The starting design is a 118-residue nanobody that lies against orotate phosphoribosyltransferase from Allobranchiibius, using its CDR loops and one face of its framework. Every structure and binding outcome here is computed rather than measured.

Target: MEPDDLLSLMGARRGHFVFESGYHGDLWLDLDGMFAAPAQLASILNDLSRQIAAVGPDVVCGPMTGGALVAFAVATKLEVGFRWIYREQTPSGQGLFPYRYYLDAAGAELANQRVVVVDDVINAGSATRETLRLLREQHAIPVAVAALLTLGQAPEKLARDEGLDLVTLANAESPLWMPDHCPLCAADEPVTSA

Starting binder: QVQLQESGGGLVQAGGSLRLSCAASGSSSTLLFAGWYRQAPGKEREFVAAIFLETYTLYADSVKGRFTISRDNAKNTVYLQMNSLKPEDTAVYYCAVVPRVSSRDMYWGQGTQVTVSS

This is the structural model for those sequences.
Amino acid sequence: MEPDDLLSLMGARRGHFVFESGYHGDLWLDLDGMFAAPAQLASILNDLSRQIAAVGPDVVCGPMTGGALVAFAVATKLEVGFRWIYREQTPSGQGLFPYRYYLDAAGAELANQRVVVVDDVINAGSATRETLRLLREQHAIPVAVAALLTLGQAPEKLARDEGLDLVTLANAESPLWMPDHCPLCAADEPVTSA
Amino acid sequence: QVQLQESGGGLVQAGGSLRLSCAASGSSSTLLFAGWYRQAPGKEREFVAAIFLETYTLYADSVKGRFTISRDNAKNTVYLQMNSLKPEDTAVYYCAVVPRVSSRDMYWGQGTQVTVSS
Repeated sequence: MEPDDLLSLMGARRGHFVFESGYHGDLWLDLDGMFAAPAQLASILNDLSRQIAAVGPDVVCGPMTGGALVAFAVATKLEVGFRWIYREQTPSGQGLFPYRYYLDAAGAELANQRVVVVDDVINAGSATRETLRLLREQHAIPVAVAALLTLGQAPEKLARDEGLDLVTLANAESPLWMPDHCPLCAADEPVTSA
Repeated sequence: QVQLQESGGGLVQAGGSLRLSCAASGSSSTLLFAGWYRQAPGKEREFVAAIFLETYTLYADSVKGRFTISRDNAKNTVYLQMNSLKPEDTAVYYCAVVPRVSSRDMYWGQGTQVTVSS
């Protein structure tokens, strides 16, 4: 898969973006738009499924929402088990960390099962780490991490640190800058509407 | 921000039926995921039913054939039709939705009590 073709399918735009975190960056993905037309995803989902099949999982597991959607499509294609995780915000003012993660209860049995963790896009890998933690609590055997797109270097580092294979269709740079260190601000580039 | 309002709970005799509703406000588009969970006293919250992408439905084994999830996109409302109710279906039922793919947040309602008497 050519990286630019995948980015185009994901509605990628380069520009000067300000994210909800307050960081600036130069890459925007329209994942809501991509999943709104799921028929156009068939080729990339087939490609990802072939690569995941080579790993030989019993179950694929993905975080809500994009990860669970991709994992469901892969599980359907490979006729393997499907599980997902979700998160809940903690009440305001109750602690420093706002989320608690849960594994669903309606899926395939996980003890001693080989599991591939699947997401649509992996950047920092926070959801991937939580998925791995929940799976290990169930005595599952994670064997790989998979995504349609990985951003930057953190996904490969995470997979290496966890002793897992990384399966991805493409990697793209997605730099983030504090506003006072943003080279696009320094160049007077106008902010792009997201 | 999505706000959820559940309704339709109550007391019903075993073998009876109830229809739960979950109206979502603050969303401008079709919900990508909508589901129902339940929690009985002293038990963990458990999955009941979900609808993905308007067409794909999933059910817990304990409710297959008795419960049906559906949605009305014009009203931005999700329903759970519960037939052939049993005392073990007694629980607080929670609606959960995800309005966009880019969010990992699941939004939860306040819950509606369903009590099935023998």

Numbering runs sequentially along each chain, without an antibody scheme. The binder's CDR2 covers a hydrophobic patch formed by target L69, F72, F82 and W84. Its framework residues Y37 and W108 rest on target Y86, while CDR3 stretches from target D32 and F35 past T65 to R87.

Were the binder to take on D105→E + M106→E, the predicted result would be a large loss of binding. In the starting CDR3, D105 forms a salt bridge with target R87, and M106 lies against target Y86. The variant cannot be placed reliably on the target. Burying a charge against the tyrosine may be costly, but the two substitutions cannot be separated.

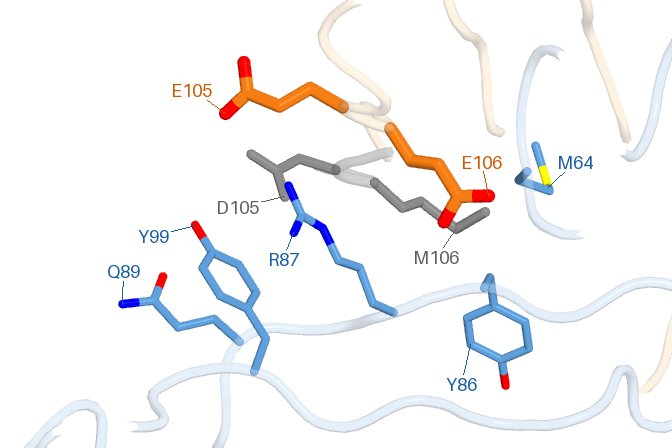
Binder D105→E + M106→E near target M64, Y86 and R87, with old side chains gray, new ones orange and target residues blue. In every panel, a dashed line is a polar contact in that particular model; the text follows the consensus of the predictions, so the two can differ.

The computed verdict on V101→P is that binding holds about steady. In CDR3, valine touches target L31, D32 and F35 and makes a backbone hydrogen bond to D32. Proline gives up that bond and trades L31 for target L69. Binder S102 gains a hydrogen bond to target D32, while binder R104 loses its salt bridge to target D119. The gains and losses may cancel, and the starting design stays.

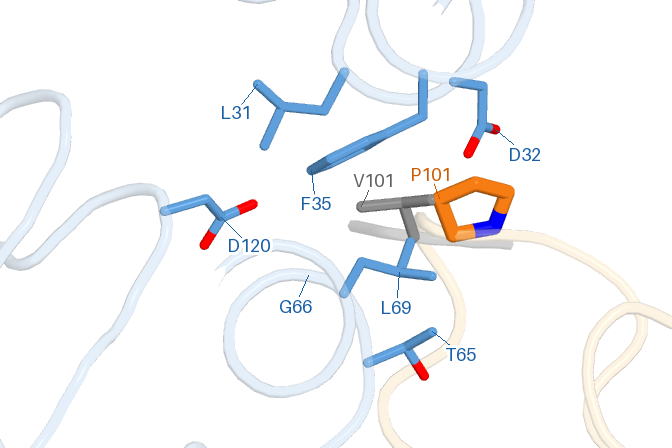
Binder V101→P among target L31, D32, F35 and L69.

The L58→F + S103→D form of the binder is predicted to grip more tightly. In CDR2, leucine 58 reaches only target W84, whereas phenylalanine also meets F72 and F82, and binder F33, A50 and F52 now settle against W84. Position 103 in CDR3 keeps its backbone hydrogen bond to target T65. Fuller aromatic packing is a plausible explanation, though either substitution could contribute. Both are carried forward.

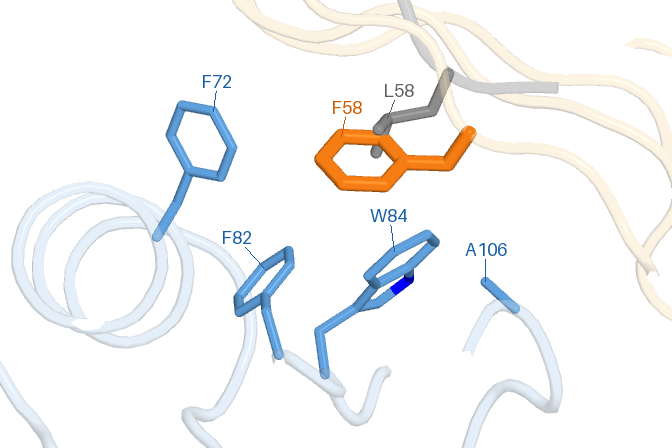
Binder L58→F beside target F72, F82 and W84.

Carrying F52→L + V101→P, the nanobody is expected to bind more strongly than the best design so far. At CDR2 position 52, phenylalanine's spread over target A68, F72, F82 and W84 shrinks to a leucine contact with F72. Proline again adds target L69, which binder L32 now touches too. Since proline alone made little difference earlier, the gain may come from the leucine or from the new combination. Both are kept.

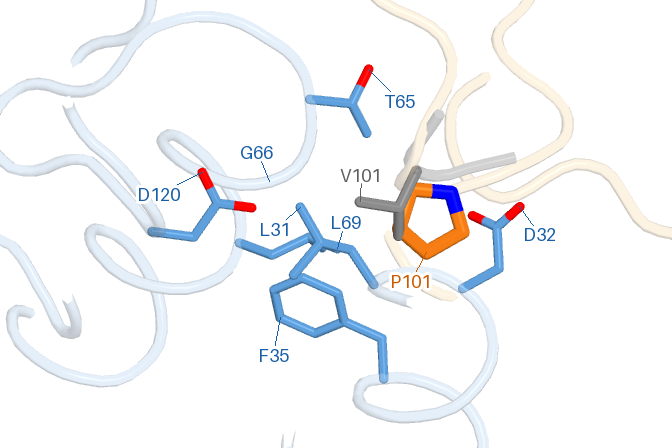
Binder V101→P with target D32, F35, G66 and L69.

With F58→L + D103→R, predicted binding goes down sharply. Leucine 58 keeps target W84 but lets go of F72 and F82, and binder A50 loses W84. Arginine 103 preserves the backbone bond to target T65, although it reverses the side chain's charge. The result fits a need for the ring at 58 without ruling out harm from the arginine.

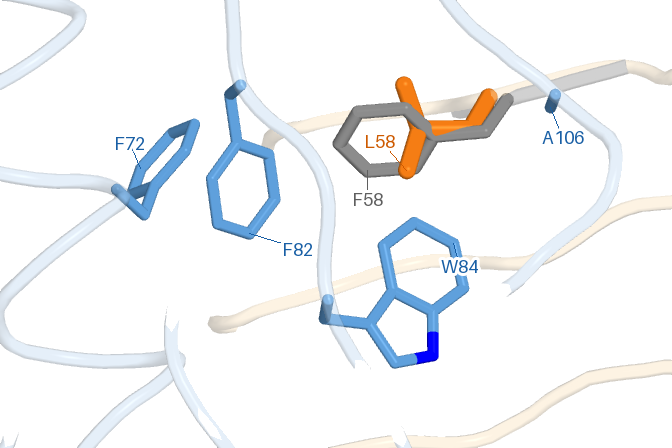
Binder F58→L beside target F72, F82 and W84.

Due to P101→Y + D103→F, the modelled interaction is severely undermined. Beforehand, the proline nestles against target D32, F35 and L69, and the aspartate has a backbone bond to target T65. No dependable arrangement emerges for the variant, so it is only an inference that large rings crowd this stretch of CDR3.

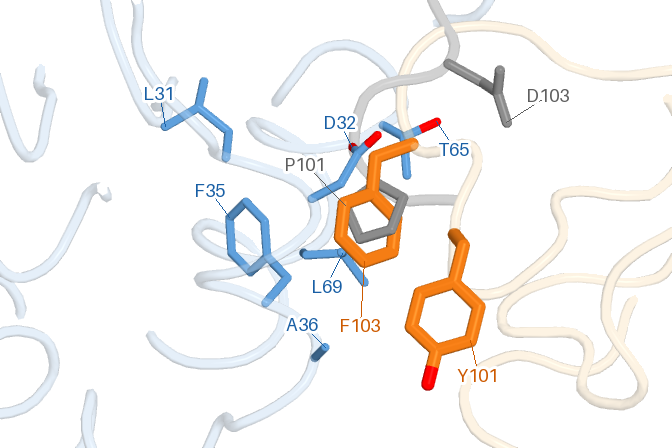
Binder P101→Y + D103→F near target D32, F35, T65 and L69.

If the binder took on Y56→E + D105→G, it would be expected to lose much of its binding. The substitutions remove a CDR2 ring that leans on target F72 and the CDR3 carboxylate that pairs with target R87. Either loss could matter, and the variant's position is too uncertain to show what replaces them.

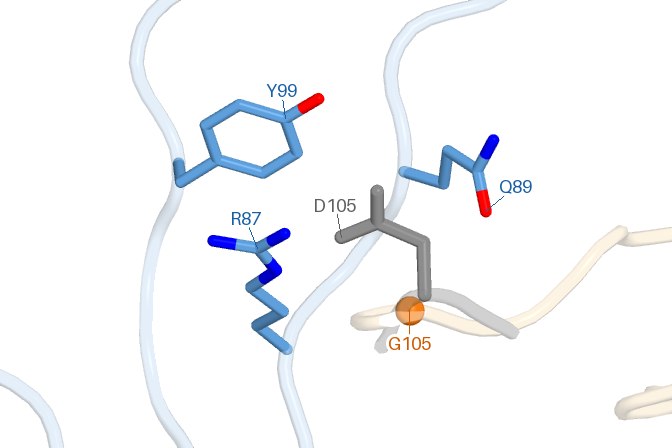
Binder D105→G near target R87, Q89 and Y99.

For L32→I, the predicted verdict is improved binding. This CDR1 residue touches target L69 both before and after, so the contacts do not explain the gain. Isoleucine branches closer to the backbone and may simply fit the space better. It joins the best design so far.

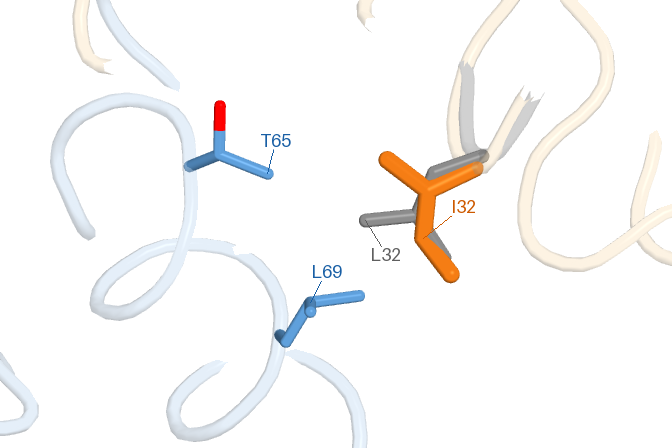
Binder L32→I beside target T65 and L69.

The V98→A + M106→F form holds the target more tightly in the model. Within CDR3, alanine 98 keeps target T65 but gives up M64, while phenylalanine 106 picks up M64 and retains target Y86. Binder I32 now reaches T65, and binder D103 adds a backbone-to-backbone hydrogen bond with it, although binder R100 loses a salt bridge to target D32. The smaller residue may make room for the larger one, and the pair is carried forward.

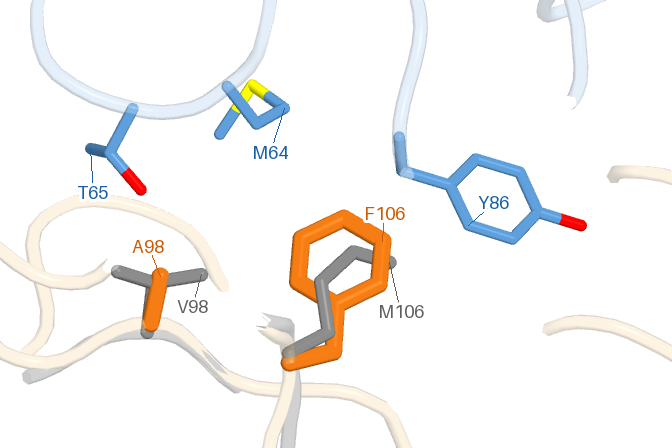
Binder V98→A + M106→F against target M64, T65 and Y86.

Carrying A98→H, the nanobody is predicted to be a weaker binder than the best design so far. Alanine touches just target T65, while histidine also hydrogen-bonds to it and reaches target M64. Those extra contacts do not account for the decline. Perhaps fitting a bulky, polar ring here costs more than it returns.

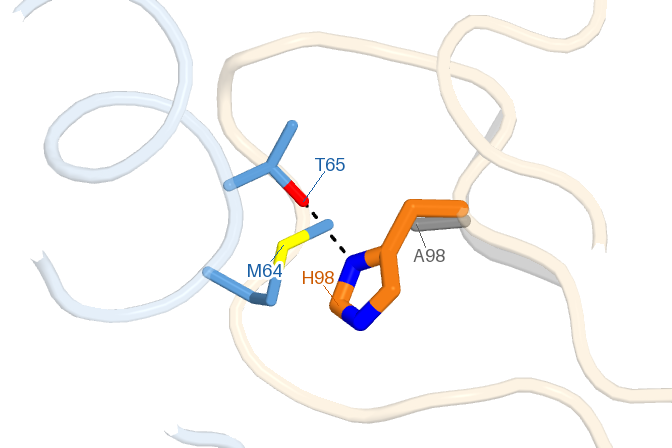
Binder A98→H beside target M64 and T65.

With F58→M + D105→G, computed binding goes down. Methionine 58 holds target W84 but loses F72 and F82. Glycine 105 only grazes the target and cannot form the salt bridge to its R87. Binder R104 gains a backbone hydrogen bond with R87, and binder Y56 reaches F82, but these apparently fall short of compensating.

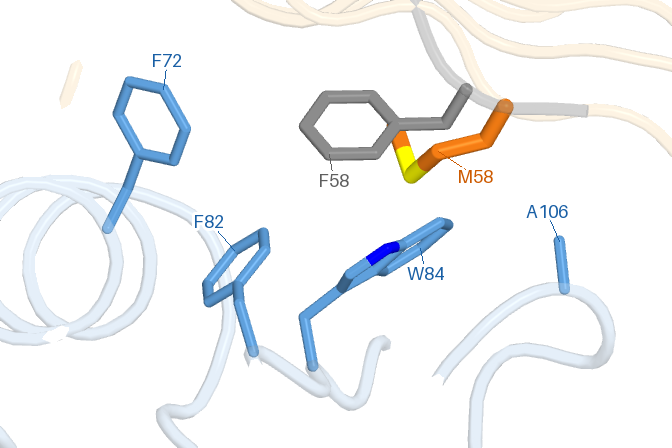
Binder F58→M beside target F72, F82 and W84.

After R104→E, the modelled interaction is essentially undisturbed. This CDR3 arginine lies against target R87, and glutamate keeps the contact while adding a salt bridge. Opposite charges look attractive on paper, but pairing them means shedding bound water, which may offset the benefit. The arginine stays.

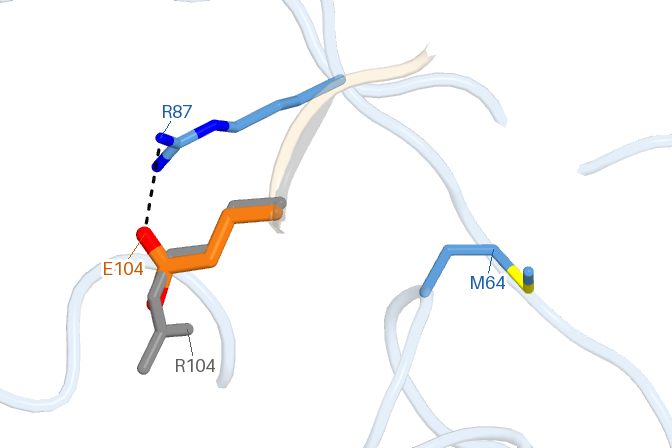
Binder R104→E near target M64 and R87.

Were the binder to adopt L52→V + F106→Y, the prediction would be weaker binding. By now leucine 52 contacts target L69, F72 and F82, whereas the shorter valine merely brushes L69. Tyrosine 106 keeps target M64 and Y86 and adds a hydrogen bond to target W84. Lost hydrophobic packing is a likely cause, though burying the hydroxyl could also carry a cost.

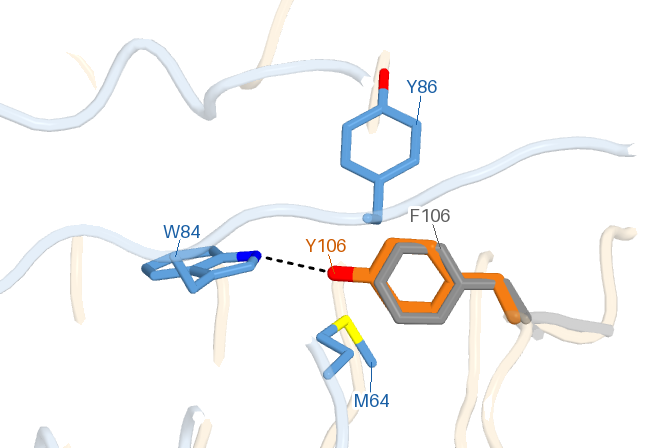
Binder F106→Y among target M64, W84 and Y86.

On A98→V + D103→E, the computed verdict is little change in binding. Valine touches target T65 as alanine does. Glutamate retains a backbone hydrogen bond to T65, but the backbone-to-backbone bond disappears, as does binder I32's contact with that residue. These conservative substitutions seem tolerated together, and neither is adopted.

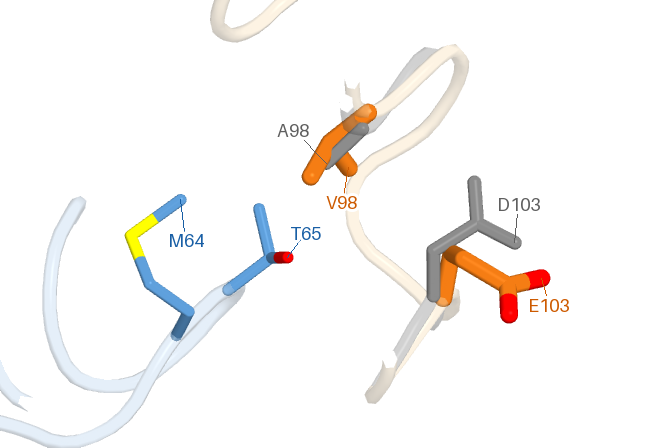
Binder A98→V + D103→E near target M64 and T65.

The F33→H + F58→I form is predicted to grip far less tightly. Binder F33, in CDR1, normally sits on target M64 and W84, and binder F58 spans target F72, F82 and W84. The variant has no trustworthy placement. A more polar ring and a shorter, branched side chain plausibly leave this hydrophobic surface poorly covered.

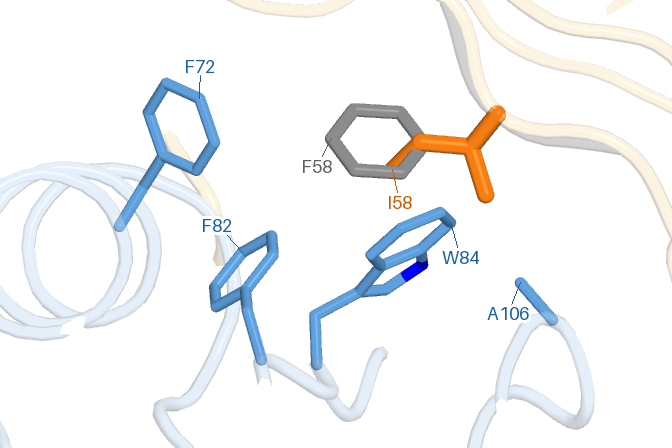
Binder F58→I, with the variant laid onto the earlier design's pose, beside target F72, F82 and W84.

The best design overall carries L32→I + F52→L + L58→F + V98→A + V101→P + S103→D + M106→F. It is predicted to bind far better than the start, and its interface is modelled with confidence.

Final binder: QVQLQESGGGLVQAGGSLRLSCAASGSSSTLIFAGWYRQAPGKEREFVAAILLETYTFYADSVKGRFTISRDNAKNTVYLQMNSLKPEDTAVYYCAVAPRPSDRDFYWGQGTQVTVSS

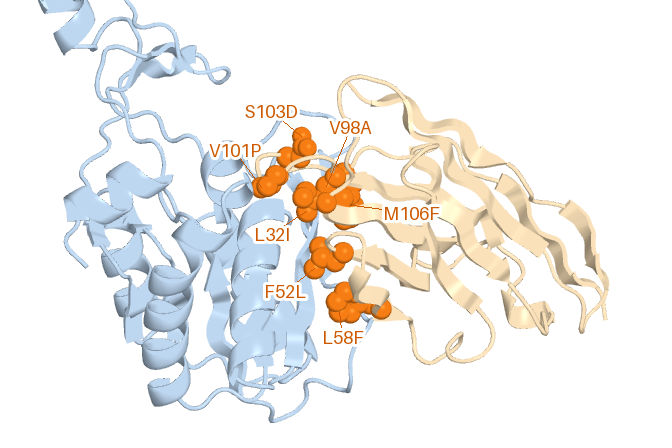
The final complex, with the target pale blue, the binder pale orange and side chains that differ from the start as orange spheres.

The predictions favor close hydrophobic cover of target L69, F72, F82 and W84. On the binder, that means phenylalanine at 58, supported by I32, F33, L52 and Y56. In CDR3 they favor a small residue at 98 paired with phenylalanine at 106 over target M64 and Y86, a compact proline at 101, and a backbone that hydrogen-bonds to target T65 around an acidic residue at 103. Binder D105 supplies the salt bridge to target R87, while either charge is tolerated at 104. The framework contributes too, with Y37, F47 and W108 against target W84 and Y86, and E44 and R45 paired with target R100 and E88, respectively.

The predictions disfavor histidine at binder position 98. With less certainty, because these substitutions came in pairs, they also disfavor losing the ring at 58 or the aspartate at 105, shortening 52 to valine, making 33, 56 or 106 more polar, and placing bulky side chains at 101 and 103. On this surface, well-fitted nonpolar side chains appear to count for more than an extra side-chain hydrogen bond or salt bridge.